Mutations in a minibinder designed against LptB

The target was the lipopolysaccharide export system ATP-binding protein LptB.

Target sequence: MPIHQRSRLGLSYLPQEASIFRKLSVEDNVRAVLELQKDEQGKTLTQGEIEKRLTGLLQELRVEHLRQSPALALSGGERRRVEIARALATQPRFILLDEPFAGIDPIAVIEIQRIIGFLKERGIGVLITDHNVRETLGICDHAFIISDGHVLAQGTPSEIVDNADVRRVYLGEHFRM

Starting binder sequence: GSAHYHVVVHMNERGRGRWSISIKGEKPYITKEGLKRYLRLIIRALEIVLREVEENGDEELAEDLRELIEAIEELIESL

Predicted complex (target, then binder):
Amino acid sequence: MPIHQRSRLGLSYLPQEASIFRKLSVEDNVRAVLELQKDEQGKTLTQGEIEKRLTGLLQELRVEHLRQSPALALSGGERRRVEIARALATQPRFILLDEPFAGIDPIAVIEIQRIIGFLKERGIGVLITDHNVRETLGICDHAFIISDGHVLAQGTPSEIVDNADVRRVYLGEHFRM
Amino acid sequence: GSAHYHVVVHMNERGRGRWSISIKGEKPYITKEGLKRYLRLIIRALEIVLREVEENGDEELAEDLRELIEAIEELIESL
């Protein structure tokens, strides 16, 4: 197998705002990206390969049953999963999730956590930016707090929350939520 | 008051868990230039973490962080 297939570096960016093509179906949102992709020889994918990758992505993100639905008809959680499937269509090394917990109820948080586990299994690095301290610390094993150009503290989430410097400098606004 | 945000990094790795990197700062982007500044702030934070990780001798995580930084740089160039 050509090495560049596994060594291609790319970050797929998923913004906070809805980026889905509202008038397209679920599958067409993902297919549109797949049609732009190249195989290892630099050729566009065949229709058979597009369909194979499309079905796989829809199954993995648990939206295959919605594949013909218009995107505008989706729930917020369903839309997010389709957007992630579309982001995966480029076969990225990393995904940036911008504010994925904003405006999300507790059940949807569980869905996002499951998706992160799925991405880890596929070898995809996940970068999450969010203002929700509890949710972001709750999904990690080790955290770094950066302040004034240096690591202010690092450790487990509980060590971070209990750190006096972190509480003074970083978590001050935390108790106003 | 200032706003701040968290960067959580989940790496495909053998034996290490998920990582969170938190940055104190405003989320500046309404424009493409604002998004670029935000991504550059993330890069700066990752470089600080990378130095710490390199000093600790965790070469697997160091390599992942280098790849992530490069990927973010490529995103910035595409904007």

All structures and changes in binding were predicted computationally, not measured in the laboratory.

The first mutant combined H10F, L68F, E70R and E74L. Binder His10 had touched target Val126 and Ile139, Leu68 had met target Phe94, and both glutamates had been near target Leu9. Predicted engagement remained steady, and the starting design stayed the running best. Phe68 added target Leu127, but Phe10 only grazed Val126 and Arg70 lost contact, so gains and losses may have cancelled.

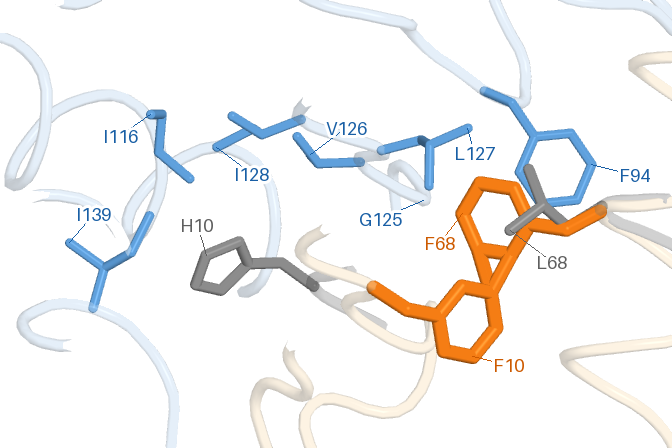
H10F and L68F near target Phe94, Val126 and Leu127, with old side chains gray, new ones orange and target residues blue. The close-ups each come from a single predicted structure, whose polar contacts are dashed; the text goes by what most predictions agree on, which may be fewer bonds.

The next mutant carried A3S, V9F, H10F and W19M. Binder Ala3 had been free, Val9 had touched target Leu127, His10 target Val126 and Ile139, and Trp19 target His142 and Phe144. The predicted effect was favorable, and this became the running best. Phe9 reached Phe94, Met19 kept Phe144, and Phe10 lay among target Ile116, Lys120, Val126, Ile128 and Ile139. Greater hydrophobic burial plausibly helped, although H10F had brought no gain in its earlier combination.

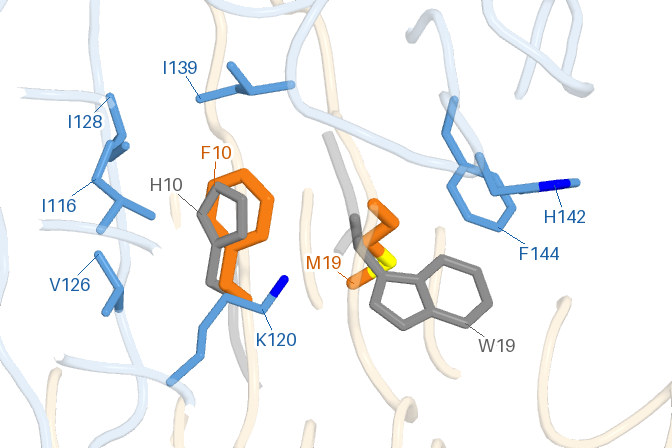
H10F and W19M near target Ile116, Val126, Ile139 and Phe144.

M19E, L39N and E74N altered binder residues that had touched target Phe144, Leu96 (faintly) and Leu9, respectively. The modelled interaction lost much of its strength against the running best. No reliable arrangement emerged. A charge beside Phe144, or a polar group replacing a helical leucine, may have been costly.

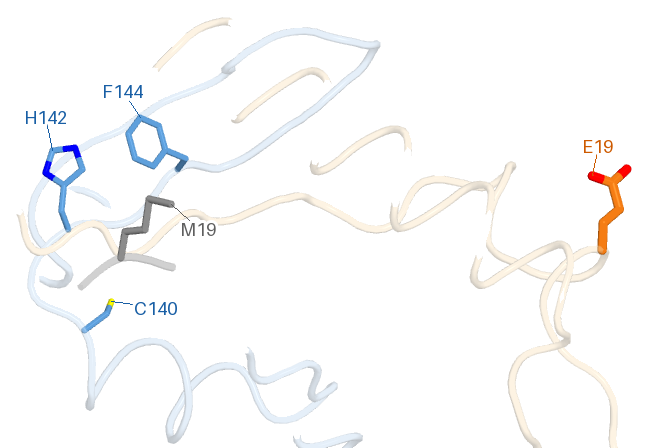
M19E laid onto the earlier pose, near target Cys140, His142 and Phe144.

N12R, S20A and I23Y came next. Binder Asn12 and Ile23 had grazed target Lys120 and Ile146, while Ser20 had touched target Cys140 and Ala143 within a pair of hydrogen-bonded strands. This mutant was predicted to bind far less tightly than the running best. Its placement was too uncertain to interpret, though repulsion between Arg12 and Lys120 was conceivable.

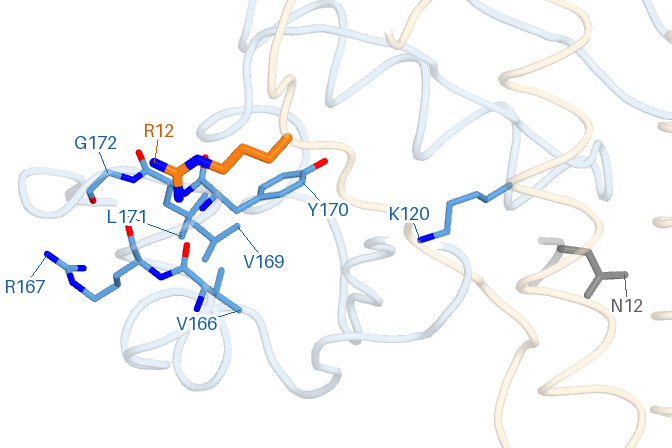
N12R laid onto the earlier pose, near target Lys120, Val169 and Tyr170.

Another mutant joined F9Q, S22L, K24Y and E74I. Binder Phe9 had touched target Phe94, Ser22 target Ile145 and Tyr170, Lys24 target Ile146 and Val169 (faintly), and Glu74 target Leu9. Predicted engagement held steady, leaving the running best unchanged. Gln9 now bonded to the backbone of target Ile128, suggesting that the binder's first strand had slipped by one residue. Tyr24 picked up the Tyr170 contact that Leu22 lost, perhaps an even exchange.

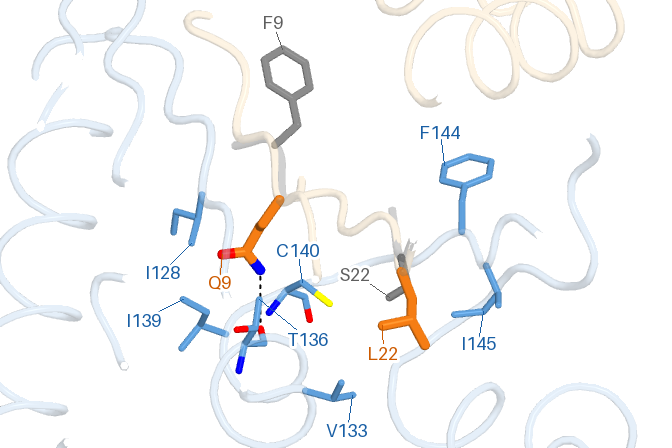
S22L and F9Q near target Ile128, Thr136, Ile139 and Ile145.

L68T and L75F changed the binder's second helix, where Leu68 had met target Phe94 and Leu127, and Leu75 target Arg6 and Leu11. The computed effect was strongly unfavorable. The complex could not be modelled reliably. Threonine, smaller and less suited to helices, may have covered this hydrophobic surface poorly.

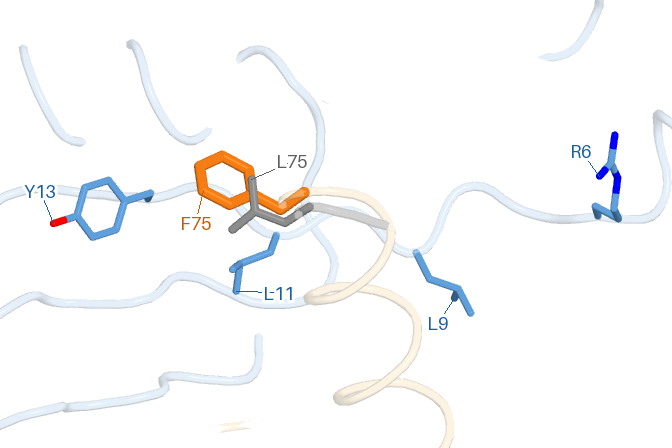
L75F near target Arg6, Leu9, Leu11 and Tyr13.

E13R and G17I changed binder loop residues. Glu13 had shared a backbone hydrogen bond with target Lys120, and Gly17 had made no lasting contact. The predicted interaction gained greatly in strength, and this mutant became the running best. The binder shifted, with Arg13 lying against target Arg93 and Phe94, despite the like charge, and bonding to the target Gly123 backbone. Binder Phe9 and Met11 now faced the hydrophobic patch around target Ile116, and Phe10 faced Phe94. Arg13 may have anchored this register, although Ile17, still out of contact, could have reshaped the loop.

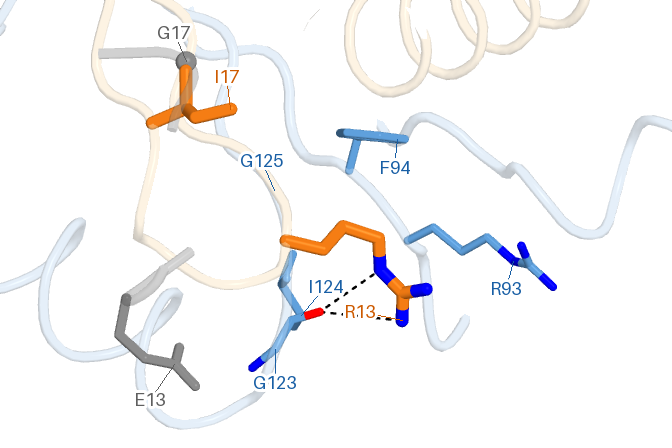
E13R and G17I near target Arg93, Phe94 and Gly123, with the old binder laid onto the new pose.

R18Y, L41Q and L75F followed. Binder Arg18 had formed a salt bridge with target Asp141 and backbone bonds with Asp141 and His142, Leu41 had been clear of the target, and Leu75 had touched target Leu11. The mutant was expected to bind less tightly than the running best. Phe75 added target Tyr13, but Tyr18 moved to His142 and target Phe144, and the second strand lost several backbone bonds, which probably outweighed that addition.

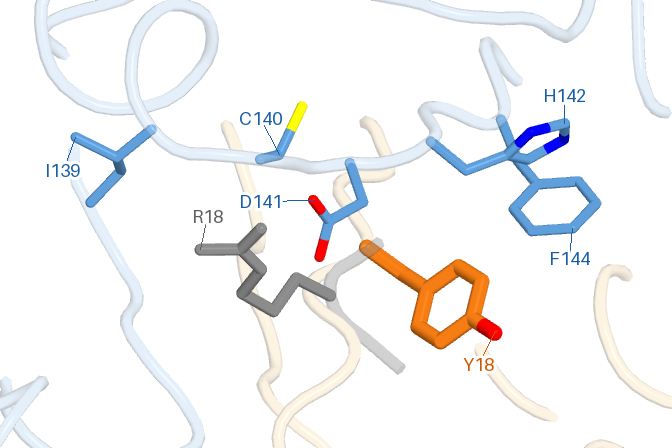
R18Y near target Asp141, His142 and Phe144.

F9I and S20I altered both binder strands. Phe9 had touched target Ile116, Val126, Ile128, Ile139 and Cys140, and Ser20 had also met Cys140. Predicted engagement faded sharply. Ile9 no longer reached Ile116 or Val126. Ile20 gained neighbors, including target Thr136 and Leu137, yet binder Arg18 lost its backbone bond to target Asp141, suggesting that the added bulk displaced the strand.

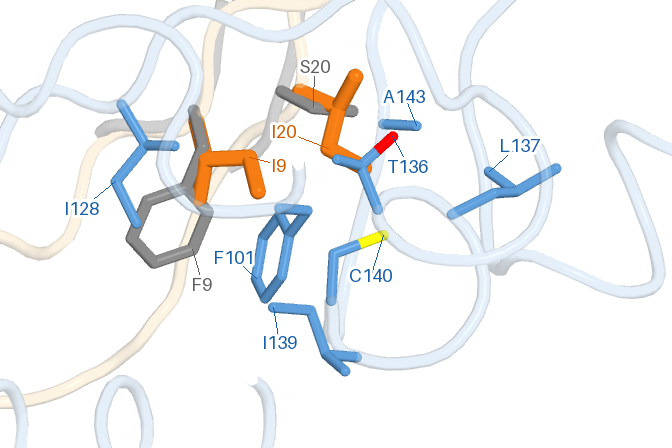
F9I and S20I near target Ile128, Thr136, Leu137 and Cys140.

F10Y, Y38W and A71F enlarged binder Phe10 and Ala71, both against target Phe94, and Tyr38, against target Thr129. The predicted effect was markedly unfavorable. Phe71 added target Leu11, but Tyr10 and Trp38 only skimmed their partners, and binder Leu68 left target Leu127. Crowding around Phe94 was a possible cause.

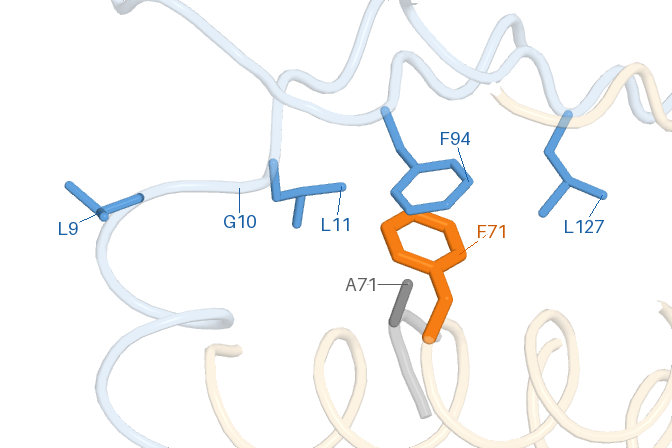
A71F near target Leu11, Phe94 and Leu127.

F9I was then combined with I48E and E52I. Binder Phe9 had filled the patch by target Ile116, Ile48 had touched target Ile146, Gly149 and His150, and Glu52 target Val151. The modelled interaction lost strength against the running best. Ile9 again fell short of Ile116, Glu48 kept only His150, and Ile52 retained Val151. Reduced hydrophobic cover at 9 or 48 could explain the decline.

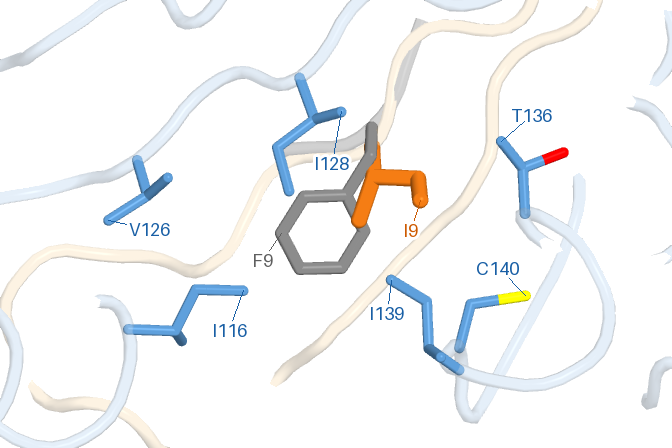
F9I near target Ile116, Val126, Ile128 and Ile139.

R13S and E52R replaced binder Arg13, which had engaged target Arg93, Phe94 and Gly123, and Glu52, beside target Val151. This mutant was predicted to bind much less tightly than the running best. Arg52 gained a hydrogen bond to target Gln154, whereas Ser13 made only glancing contacts, supporting the inference that position 13 needed a long side chain able to reach Gly123.

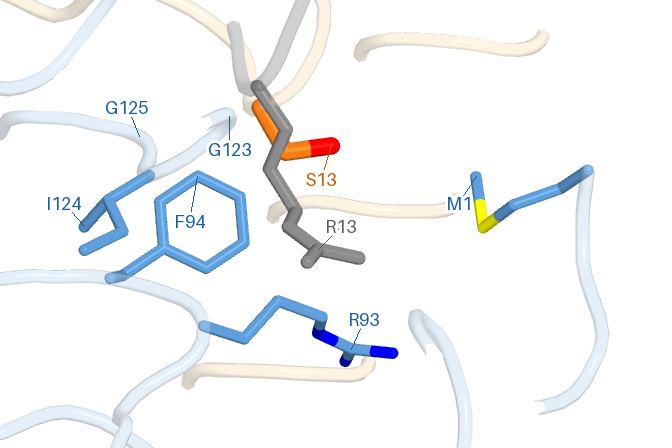
R13S near target Arg93, Phe94 and Gly123.

H6Q, R18K and Y29H came together. Binder His6 had touched target His131, Arg18 had paired with target Asp141, and Tyr29 had hydrogen-bonded to target Asp98. Predicted engagement intensified, making this the running best. Lys18 kept the backbone bonds without the salt bridge, Gln6 and His29 made little or no contact, and binder Ile72 gained target Leu11. These contacts did not readily explain the improvement.

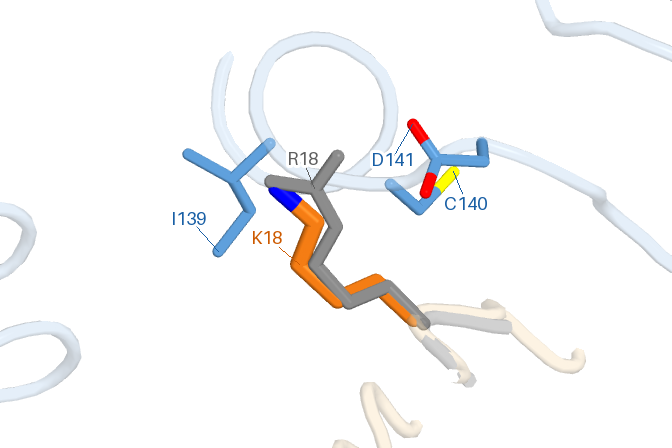
R18K near target Ile139, Cys140 and Asp141.

In the mutant with N12A, R13E and I48E, binder Asn12 had grazed target Gly125, Arg13 had held target Phe94 and Gly123, and Ile48 had covered target Ile146. The computed effect was strongly unfavorable. The binder shifted, Ala12 and Glu13 lay by target Lys120, Glu48 kept only target Gly149, and binder Phe9 left target Ile116. Losing the arginine anchor probably contributed.

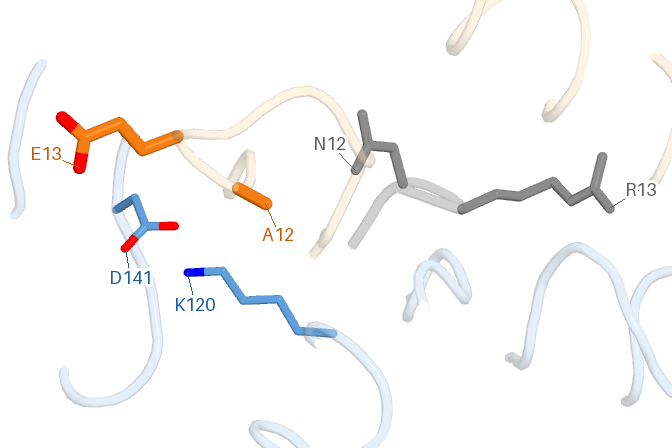
R13E and N12A near target Lys120 and Asp141, with the old binder laid onto the new pose.

M11L, R13H and K18S were also tested. Binder Met11 had touched target Ile116, Lys120 and Val126, Arg13 target Arg93, Phe94 and Gly123, and Lys18 target Asp141 and His142. The predicted interaction was far weaker than that of the running best. Ser18 still bonded to Asp141, but the binder moved, His13 lost contact and Leu11 only brushed Phe94. The first strand had apparently slipped back toward its original register.

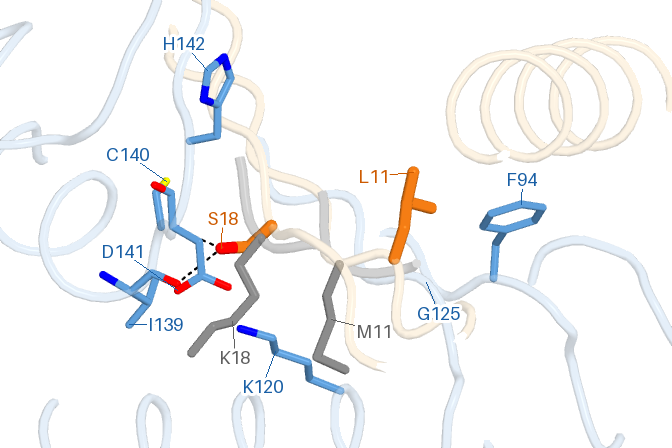
K18S and M11L near target Phe94, Lys120, Asp141 and His142.

Y5F and F10Q changed binder Tyr5, which had bonded to the target Val169 backbone and touched target Tyr170, and Phe10, against target Phe94. The mutant was expected to bind much less tightly than the running best. Phe5 moved to target His131 and Gln10 to target Lys120 and Val126. Losing the hydroxyl or the aromatic contact may again have let the strand slip.

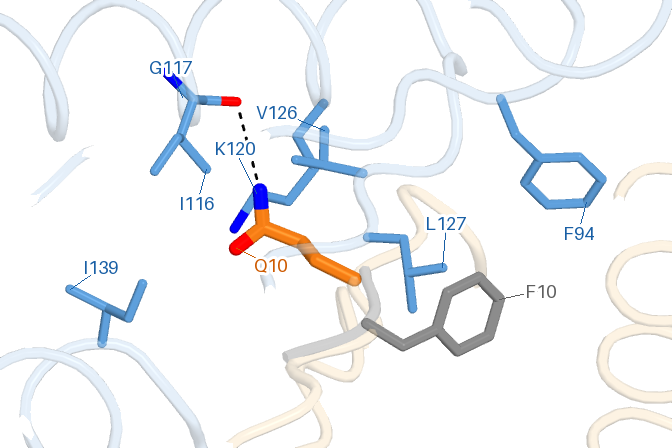
F10Q near target Phe94, Lys120 and Val126.

M11L, S20P, I48A and E67A were combined. Binder Met11 had met target Val126, Ser20 had bonded to the backbones of target His142 and Phe144, Ile48 had covered target Ile146, and Glu67 had formed a salt bridge with target Arg93. Predicted engagement faded greatly. The binder shifted, Leu11 and Ala48 made only faint contacts, and the salt bridge vanished. Pro20, lacking an amide hydrogen, lost the His142 bond. Any of these losses could have contributed.

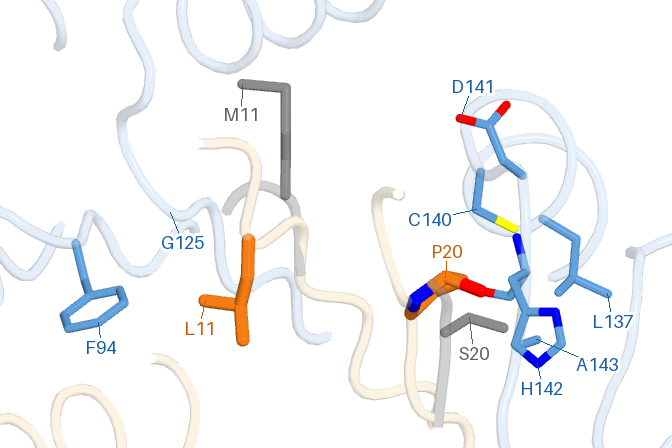
S20P and M11L near target Phe94, Cys140, His142 and Ala143.

The best design overall carried A3S, V9F, H10F and W19M, then E13R and G17I, then H6Q, R18K and Y29H. Its interface was confidently modelled, and it was predicted to bind far better than the start.

Final binder sequence: GSSHYQVVFFMNRRGRIKMSISIKGEKPHITKEGLKRYLRLIIRALEIVLREVEENGDEELAEDLRELIEAIEELIESL

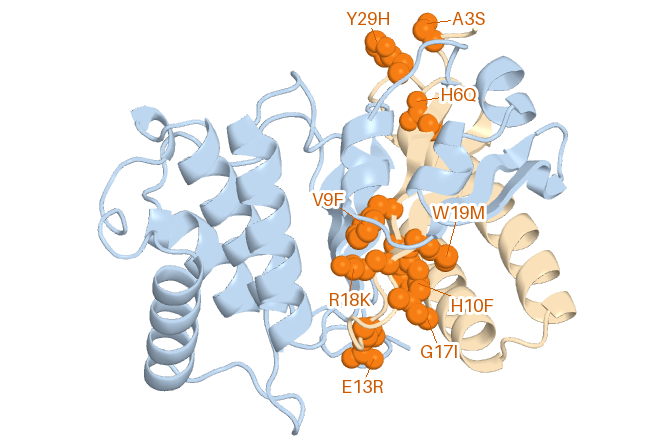
The final complex, with the target pale blue, the binder pale orange and side chains differing from the start as orange spheres.

The predictions favored two binder strands pairing with the target backbone, one along Val126 to Asp130 and the other along Asp141 to Ile146. Because mutations always came in groups, individual preferences remained inferences. On the first strand they pointed to Tyr5 beside target Tyr170, large hydrophobic side chains at 9 and 11 by target Ile116, and Phe10 against target Phe94, followed by Arg13 reaching target Gly123. The second strand suited lysine or arginine at 18, a hydrophobic residue at 19 and serine at 20. In the helices, nonpolar residues at 48 and 68 covered target Ile146 and Leu127, and Glu67 paired with target Arg93. The predictions argued against replacing Arg13 with shorter residues, putting proline or bulk at 20, placing acids at 19 or 48, and crowding target Phe94 with several enlarged side chains.